User: The target is the transcriptional regulator Fur from Acetobacter orientalis.

Target sequence: MLPPAPIIPTYKKSSGLEGLWPHYRESIEKSLFEIQKDLKNKKIILRNVGLLTLCALLHAHKPLTATELWKTLNTIMMHRDIPGVSSMQRALNYFIKHGLVIRTIKNNRTFEYSLLREIKSTYDIYFINILTGQRAKCFDETINKALSIKINALEEKFKKIEVNIYV

Starting minibinder: DDDDDDDDDDGDDDGLYGMMMFLLLLAGMYPSMMELAKSGKLSPDMFEKFLEKLKKVKNLEELEAVMEEFMEALAKAQQ

All structures and binding effects here are predictions, and none of these binders has been made or assayed.

What does p.Ala27Lys + p.Glu64Tyr do to the binder?

Model: It underperforms the starting design in silico, so the start remains the parent sequence. Binder Ala27, in helix 1, rests against target His59 and Ile76, while Glu64, in helix 3, forms a salt bridge with target Arg25. The variant has no reliable placement on Fur. Crowding by lysine or loss of the charge pair could be responsible.

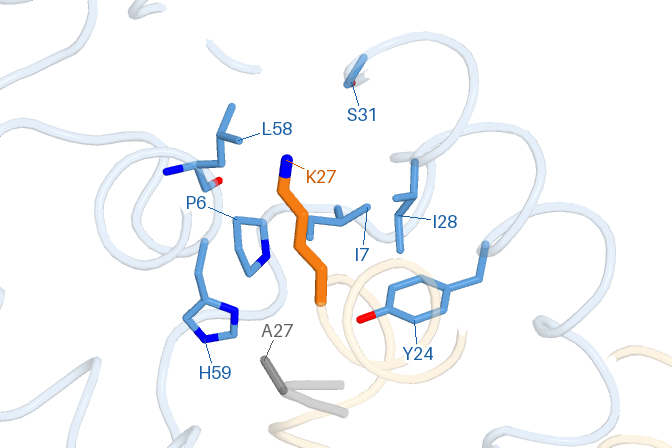
The p.Ala27Lys mutation is overlaid on the parent pose, with the old side chain gray, the new one orange, and target residues including Tyr24, Ile28 and His59 blue. Dashes in these pictures mark polar contacts in a single prediction; the text follows the consensus of the predictions, so the two can differ.

User: What about p.Tyr17His + p.Ala27Lys?

Model: Predicted affinity decreases sharply. Tyr17, in binder helix 1, lies against target Leu32 and Gln36, which a smaller histidine may cover less well. The new pose is too uncertain to read, and although both steps share Lys27, neither isolates it.

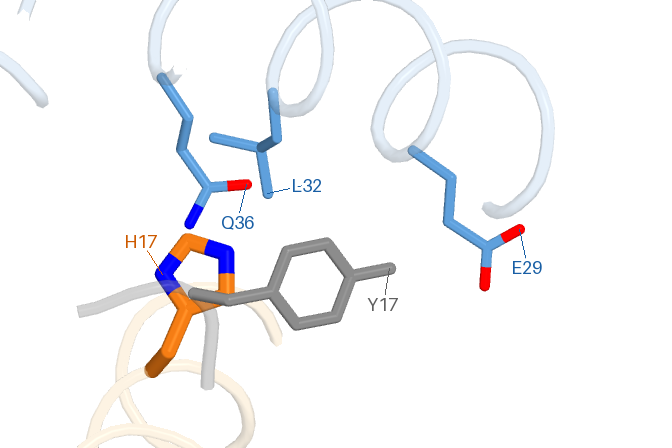
Here p.Tyr17His is overlaid on the parent pose beside target Glu29, Leu32 and Gln36.

User: And p.Asp13Glu?

Model: The prediction is essentially unchanged, so Asp13 stays. This helix 1 residue has no steady partner on the target, and the longer glutamate only grazes target Gln36. Contacts gained elsewhere, including binder Met29 with target Trp21 and Tyr24, bring no clear benefit.

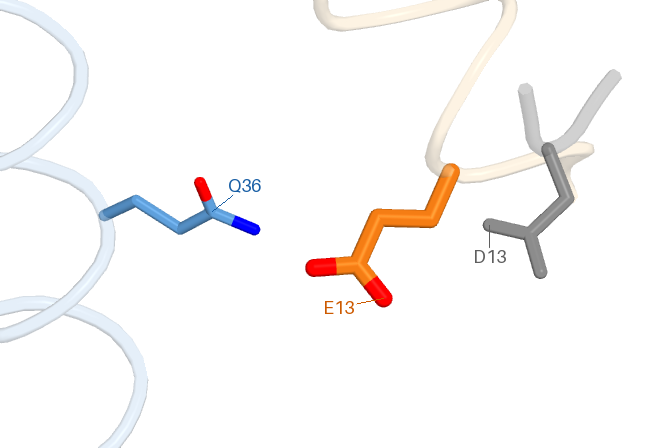
The p.Asp13Glu mutation appears with target Gln36.

User: How does p.Leu24Arg fare?

Model: It comes out far behind in the prediction. Binder Leu24, in helix 1, nestles among target Ile28, Leu32, Leu58 and His59, with a backbone hydrogen bond to Tyr24. Arginine leaves no dependable pose, probably because burying a charge in this largely nonpolar pocket is costly.

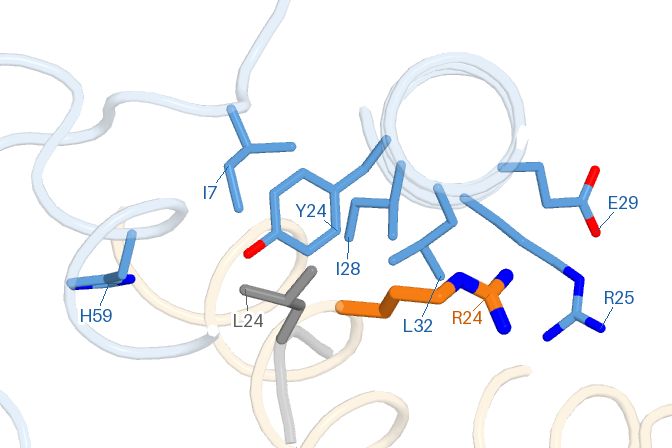
An overlay on the parent pose shows p.Leu24Arg among target Tyr24, Ile28, Leu32 and His59.

User: What happens with p.Gly11Leu + p.Met67Arg?

Model: Predicted affinity increases, and this becomes the parent sequence. In the binder's opening loop, Leu11 brushes target Leu51, where glycine has no steady contact. In helix 3, Arg67 lies against target Trp21 as methionine does, and its positive charge may suit the aromatic ring. The pose also shifts, and binder Tyr30 gains target Thr75. Neither mutation can be credited alone.

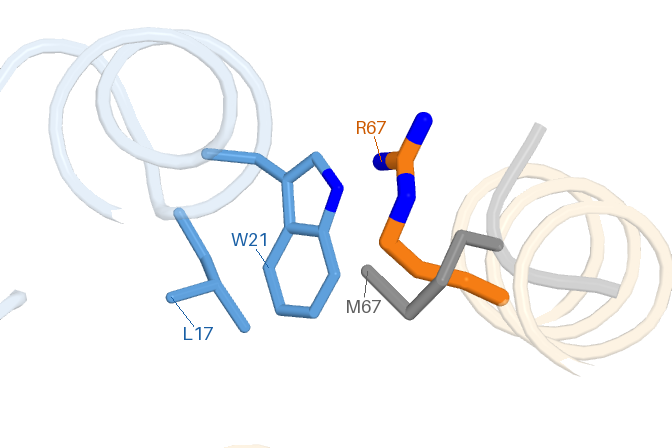
The p.Met67Arg mutation is shown with target Leu17 and Trp21.

User: How about p.Tyr30Ser + p.Lys55Asp?

Model: This pair heavily underperforms the new parent in silico and cannot be placed reliably. In the parent, helix 1's Tyr30 contacts target Thr75 and Met78, and helix 2's Lys55 makes a backbone hydrogen bond to target Arg80. Serine removes a broad ring, while aspartate reverses a charge and may unsettle the helix. Either could matter.

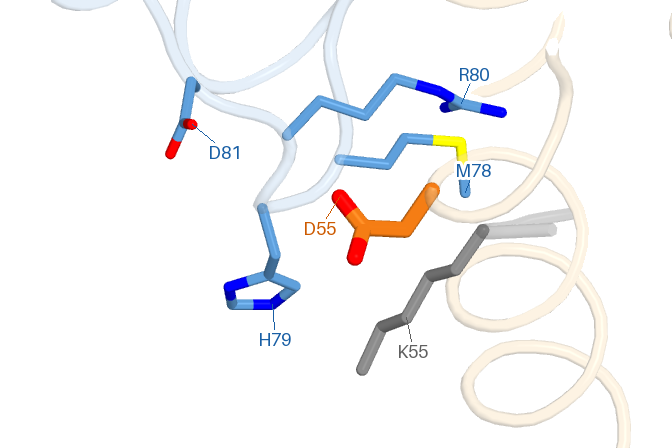
Overlaid on the parent pose, p.Lys55Asp appears near target Met78, His79, Arg80 and Asp81.

User: And p.Asp10Val + p.Tyr30Arg?

Model: It falls far behind in the prediction, with no trustworthy pose. Binder loop residue Asp10 only skims target Arg47, whereas Tyr30 leans on target Thr75 and Met78. Both tyrosine replacements accompany large losses, suggesting that the ring is useful, though each comes with another mutation.

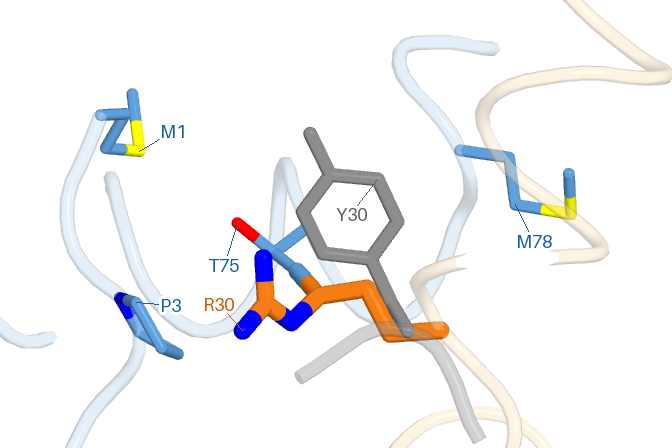
The p.Tyr30Arg mutation is drawn with target Met1, Pro3, Thr75 and Met78.

User: What does p.Leu16Met give?

Model: It outperforms the parent sequence in silico and is carried forward. Leu16, in binder helix 1, contacts target Leu46 and Leu51. Methionine keeps both and also reaches Gln36 and Leu39, so its flexible chain plausibly fits this patch better. Elsewhere, binder Leu23 gains target Ile76, while Tyr30 loses target Thr75.

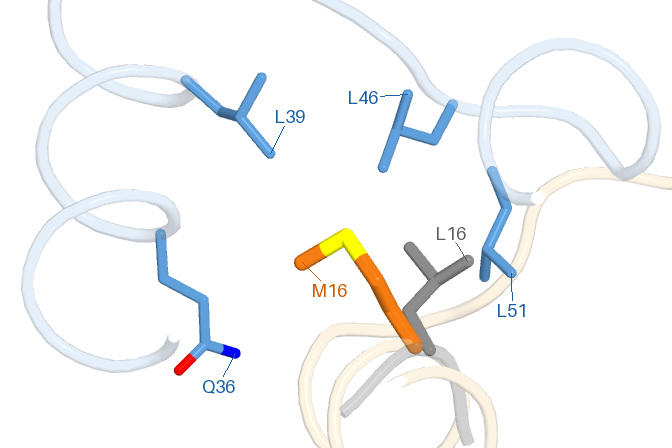
Target Gln36, Leu39, Leu46 and Leu51 are shown around p.Leu16Met.

User: The next step is p.Asp9Leu + p.Ala27Asp. What follows?

Model: A large decrease in predicted affinity. Binder loop position 9 goes from grazing target Arg47 to grazing Leu46, Arg47 and Asn48. Asp27 keeps alanine's contact with target Ile76 and adds a hydrogen bond to His59, but binder Leu23 loses Ile76. The new bond may not repay the cost of partly burying a charge, though Leu9 could also contribute.

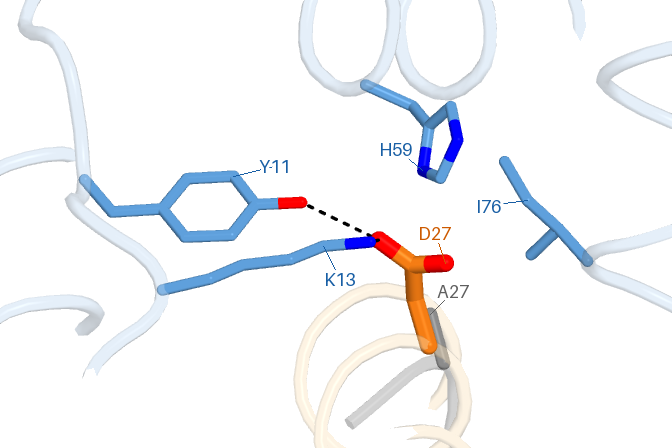
The p.Ala27Asp mutation appears with target Tyr11, Lys13, His59 and Ile76.

User: And p.Ala27Gly alone?

Model: It too comes out far behind in the prediction. Alanine's snug contact with target Ile76 gives way to faint ones with Tyr24, His59 and Ile76, and binder Leu23 trades target Ile76 for Leu51. Alanine's methyl group probably both fills a small space and steadies the helix.

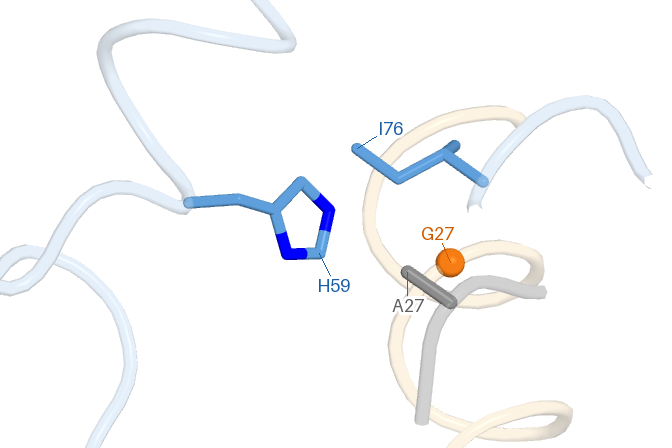
Target His59 and Ile76 are drawn beside p.Ala27Gly.

User: What about p.Asp4Leu?

Model: It is about level with the parent in silico and is not kept. Neither residue at this binder loop position holds a steady target contact. The pose shifts, with binder Met29 moving from target Leu20 to Trp21 among other changes, but to no net advantage.

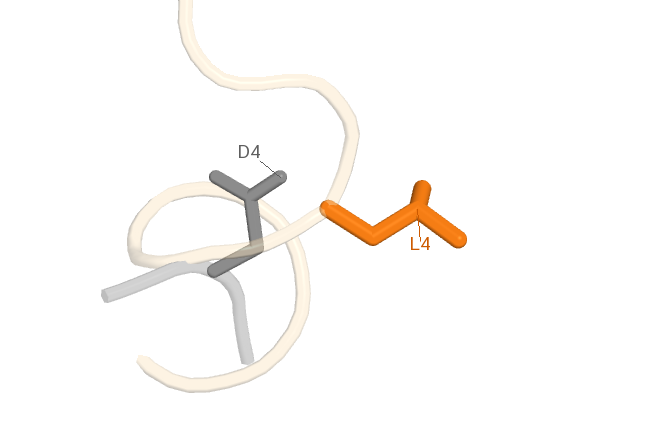
For p.Asp4Leu, the old binder is overlaid on the new pose, with no target residue close enough to draw.

User: How does p.Leu23Val do?

Model: Valine comes out ahead in the prediction and joins the parent sequence. At this helix 1 position it retains target Cys55 and Met77 but gives up Ile76. Binder Leu26, Met29 and Met71 gain target Met77, Trp21 and Glu18, respectively, while Met29 loses target Leu20 and binder Ser32 loses its hydrogen bond to the target's Gly16 backbone. A smaller side chain may let its neighbors settle more favorably.

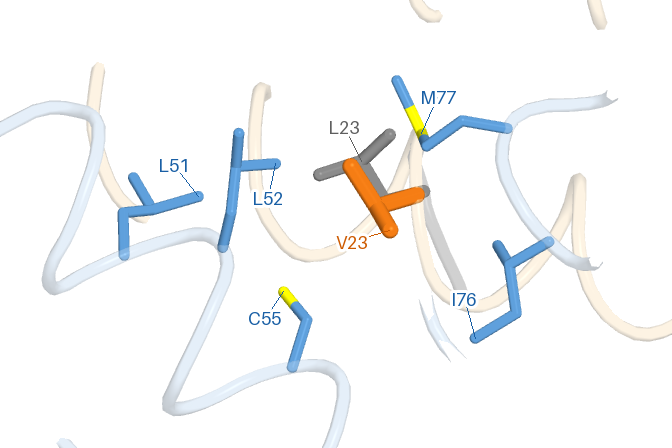
The p.Leu23Val mutation is shown among target Leu51, Leu52, Cys55, Ile76 and Met77.

User: And p.Leu26Met?

Model: Predicted affinity decreases, so leucine stays. Leu26, in binder helix 1, sits against target Met77, whereas methionine meets Met78 instead. Both are hydrophobic, which suggests that leucine's branched shape suits this spot better.

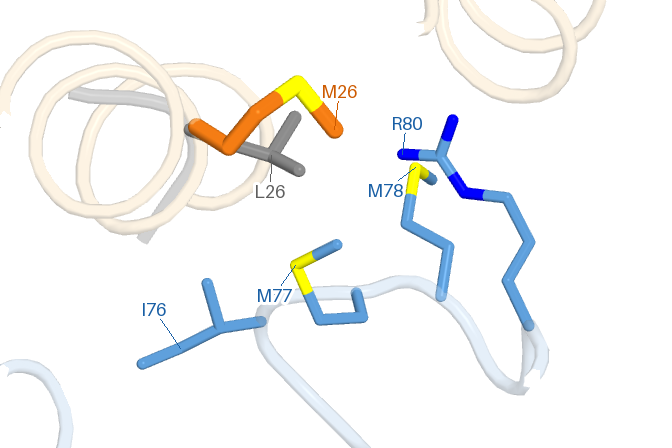
Here p.Leu26Met appears with target Ile76, Met77, Met78 and Arg80.

User: What is the effect of p.Asp7Thr?

Model: Predicted affinity holds roughly steady, and the parent is retained. Neither aspartate nor threonine engages the target consistently from this binder loop position, so its charge appears to matter little.

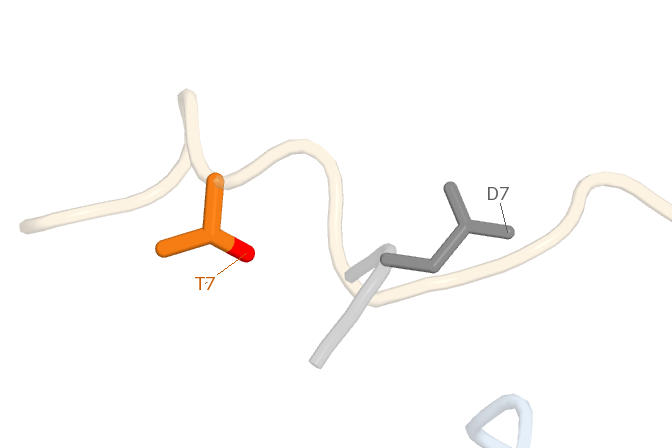
The old binder is overlaid on the new pose for p.Asp7Thr, with no target residue near enough to show.

User: What about p.Asp10Pro + p.Met16Ile?

Model: Together they outperform the parent in silico, and both are kept. Pro10 turns aspartate's glancing contacts with target Ile45 and Arg47 into firm ones. Ile16 retains target Gln36 and Leu46 but loses Leu39, and binder Leu24 loses target Leu32. New hydrogen bonds link binder Asp8 to target Arg47 and Asn48, and join the backbones of binder Leu11 and target Leu46. Proline may stiffen the loop into a helpful shape, but its effect cannot be separated from isoleucine's.

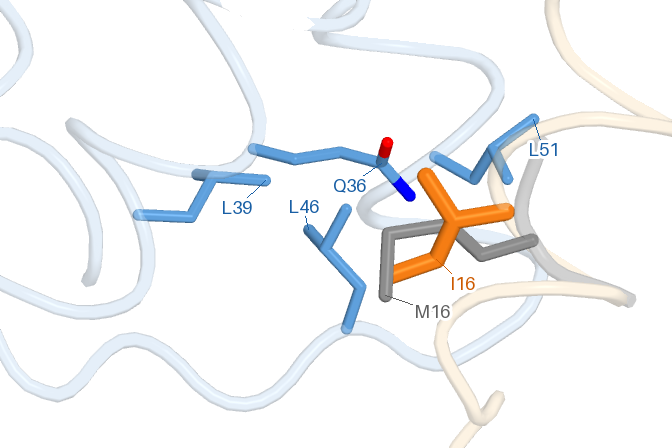
The p.Met16Ile mutation is drawn with target Gln36, Leu39, Leu46 and Leu51.

User: And p.Leu26Lys + p.Glu64Asp?

Model: This step underperforms by a wide margin in silico and is dropped. Binder Leu26's contact with target Met77 is replaced by lysine's light touch on Met78. The shorter Asp64 keeps the salt bridge to target Arg25 but loses glutamate's hydrogen bond and packing with Trp21. Binder Leu54 and Lys55 also lose their backbone hydrogen bonds to target Arg80, and Leu24 loses target Ile8. Lost nonpolar contact, shorter reach or both could explain the result.

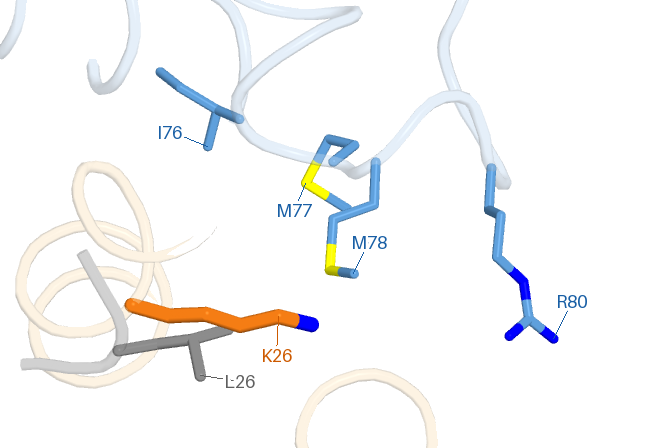
Target Ile76, Met77, Met78 and Arg80 are shown near p.Leu26Lys.

User: Which design is best overall?

Model: The one carrying p.Asp10Pro + p.Gly11Leu + p.Leu16Ile + p.Leu23Val + p.Met67Arg. It comes out far ahead of the start in the prediction, with a confidently modelled interface.

Its sequence: DDDDDDDDDPLDDDGIYGMMMFVLLLAGMYPSMMELAKSGKLSPDMFEKFLEKLKKVKNLEELEAVREEFMEALAKAQQ

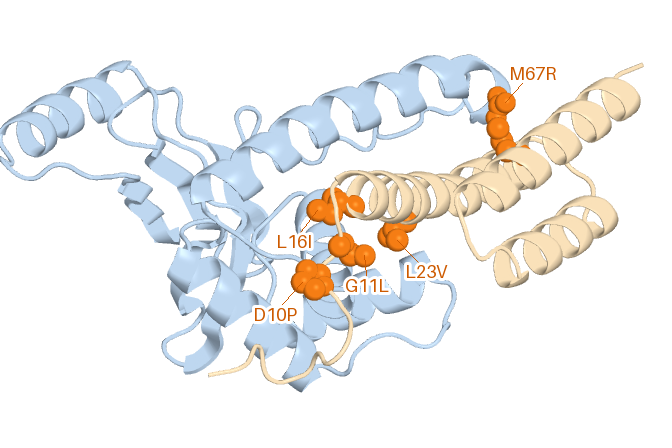
The whole complex shows the target in pale blue and the binder in pale orange, with side chains that differ from the start as orange spheres.

User: What does this target want from a binder?

Model: The predictions favor a hydrophobic face on helix 1. Binder Met20, Met21, Leu24 and Leu25 cover a target surface that includes Ile28, Leu32, Leu51 and Cys55. Around that core, shape matters: alanine is preferred to glycine at 27, valine to leucine at 23, and leucine to methionine at 26. Position 16 suits a nonpolar side chain against target Leu46, either methionine or, alongside Pro10, isoleucine.

At the edges, the favored design lays Pro10 and Leu11 along target Ile45 to Arg47, offers target Arg80 backbone hydrogen bonds from binder positions 54, 55 and 57, and sets Glu64 and Arg67 against target Trp21, with Glu64 also pairing with target Arg25.

The predictions argue most directly against arginine at 24 and glycine at 27. Charges at 26 or 27 and replacements of binder Tyr17, Tyr30, Lys55 or Glu64 also look risky, though that evidence comes only from paired mutations. The substitutions at binder positions 4, 7 and 13 make little predicted difference.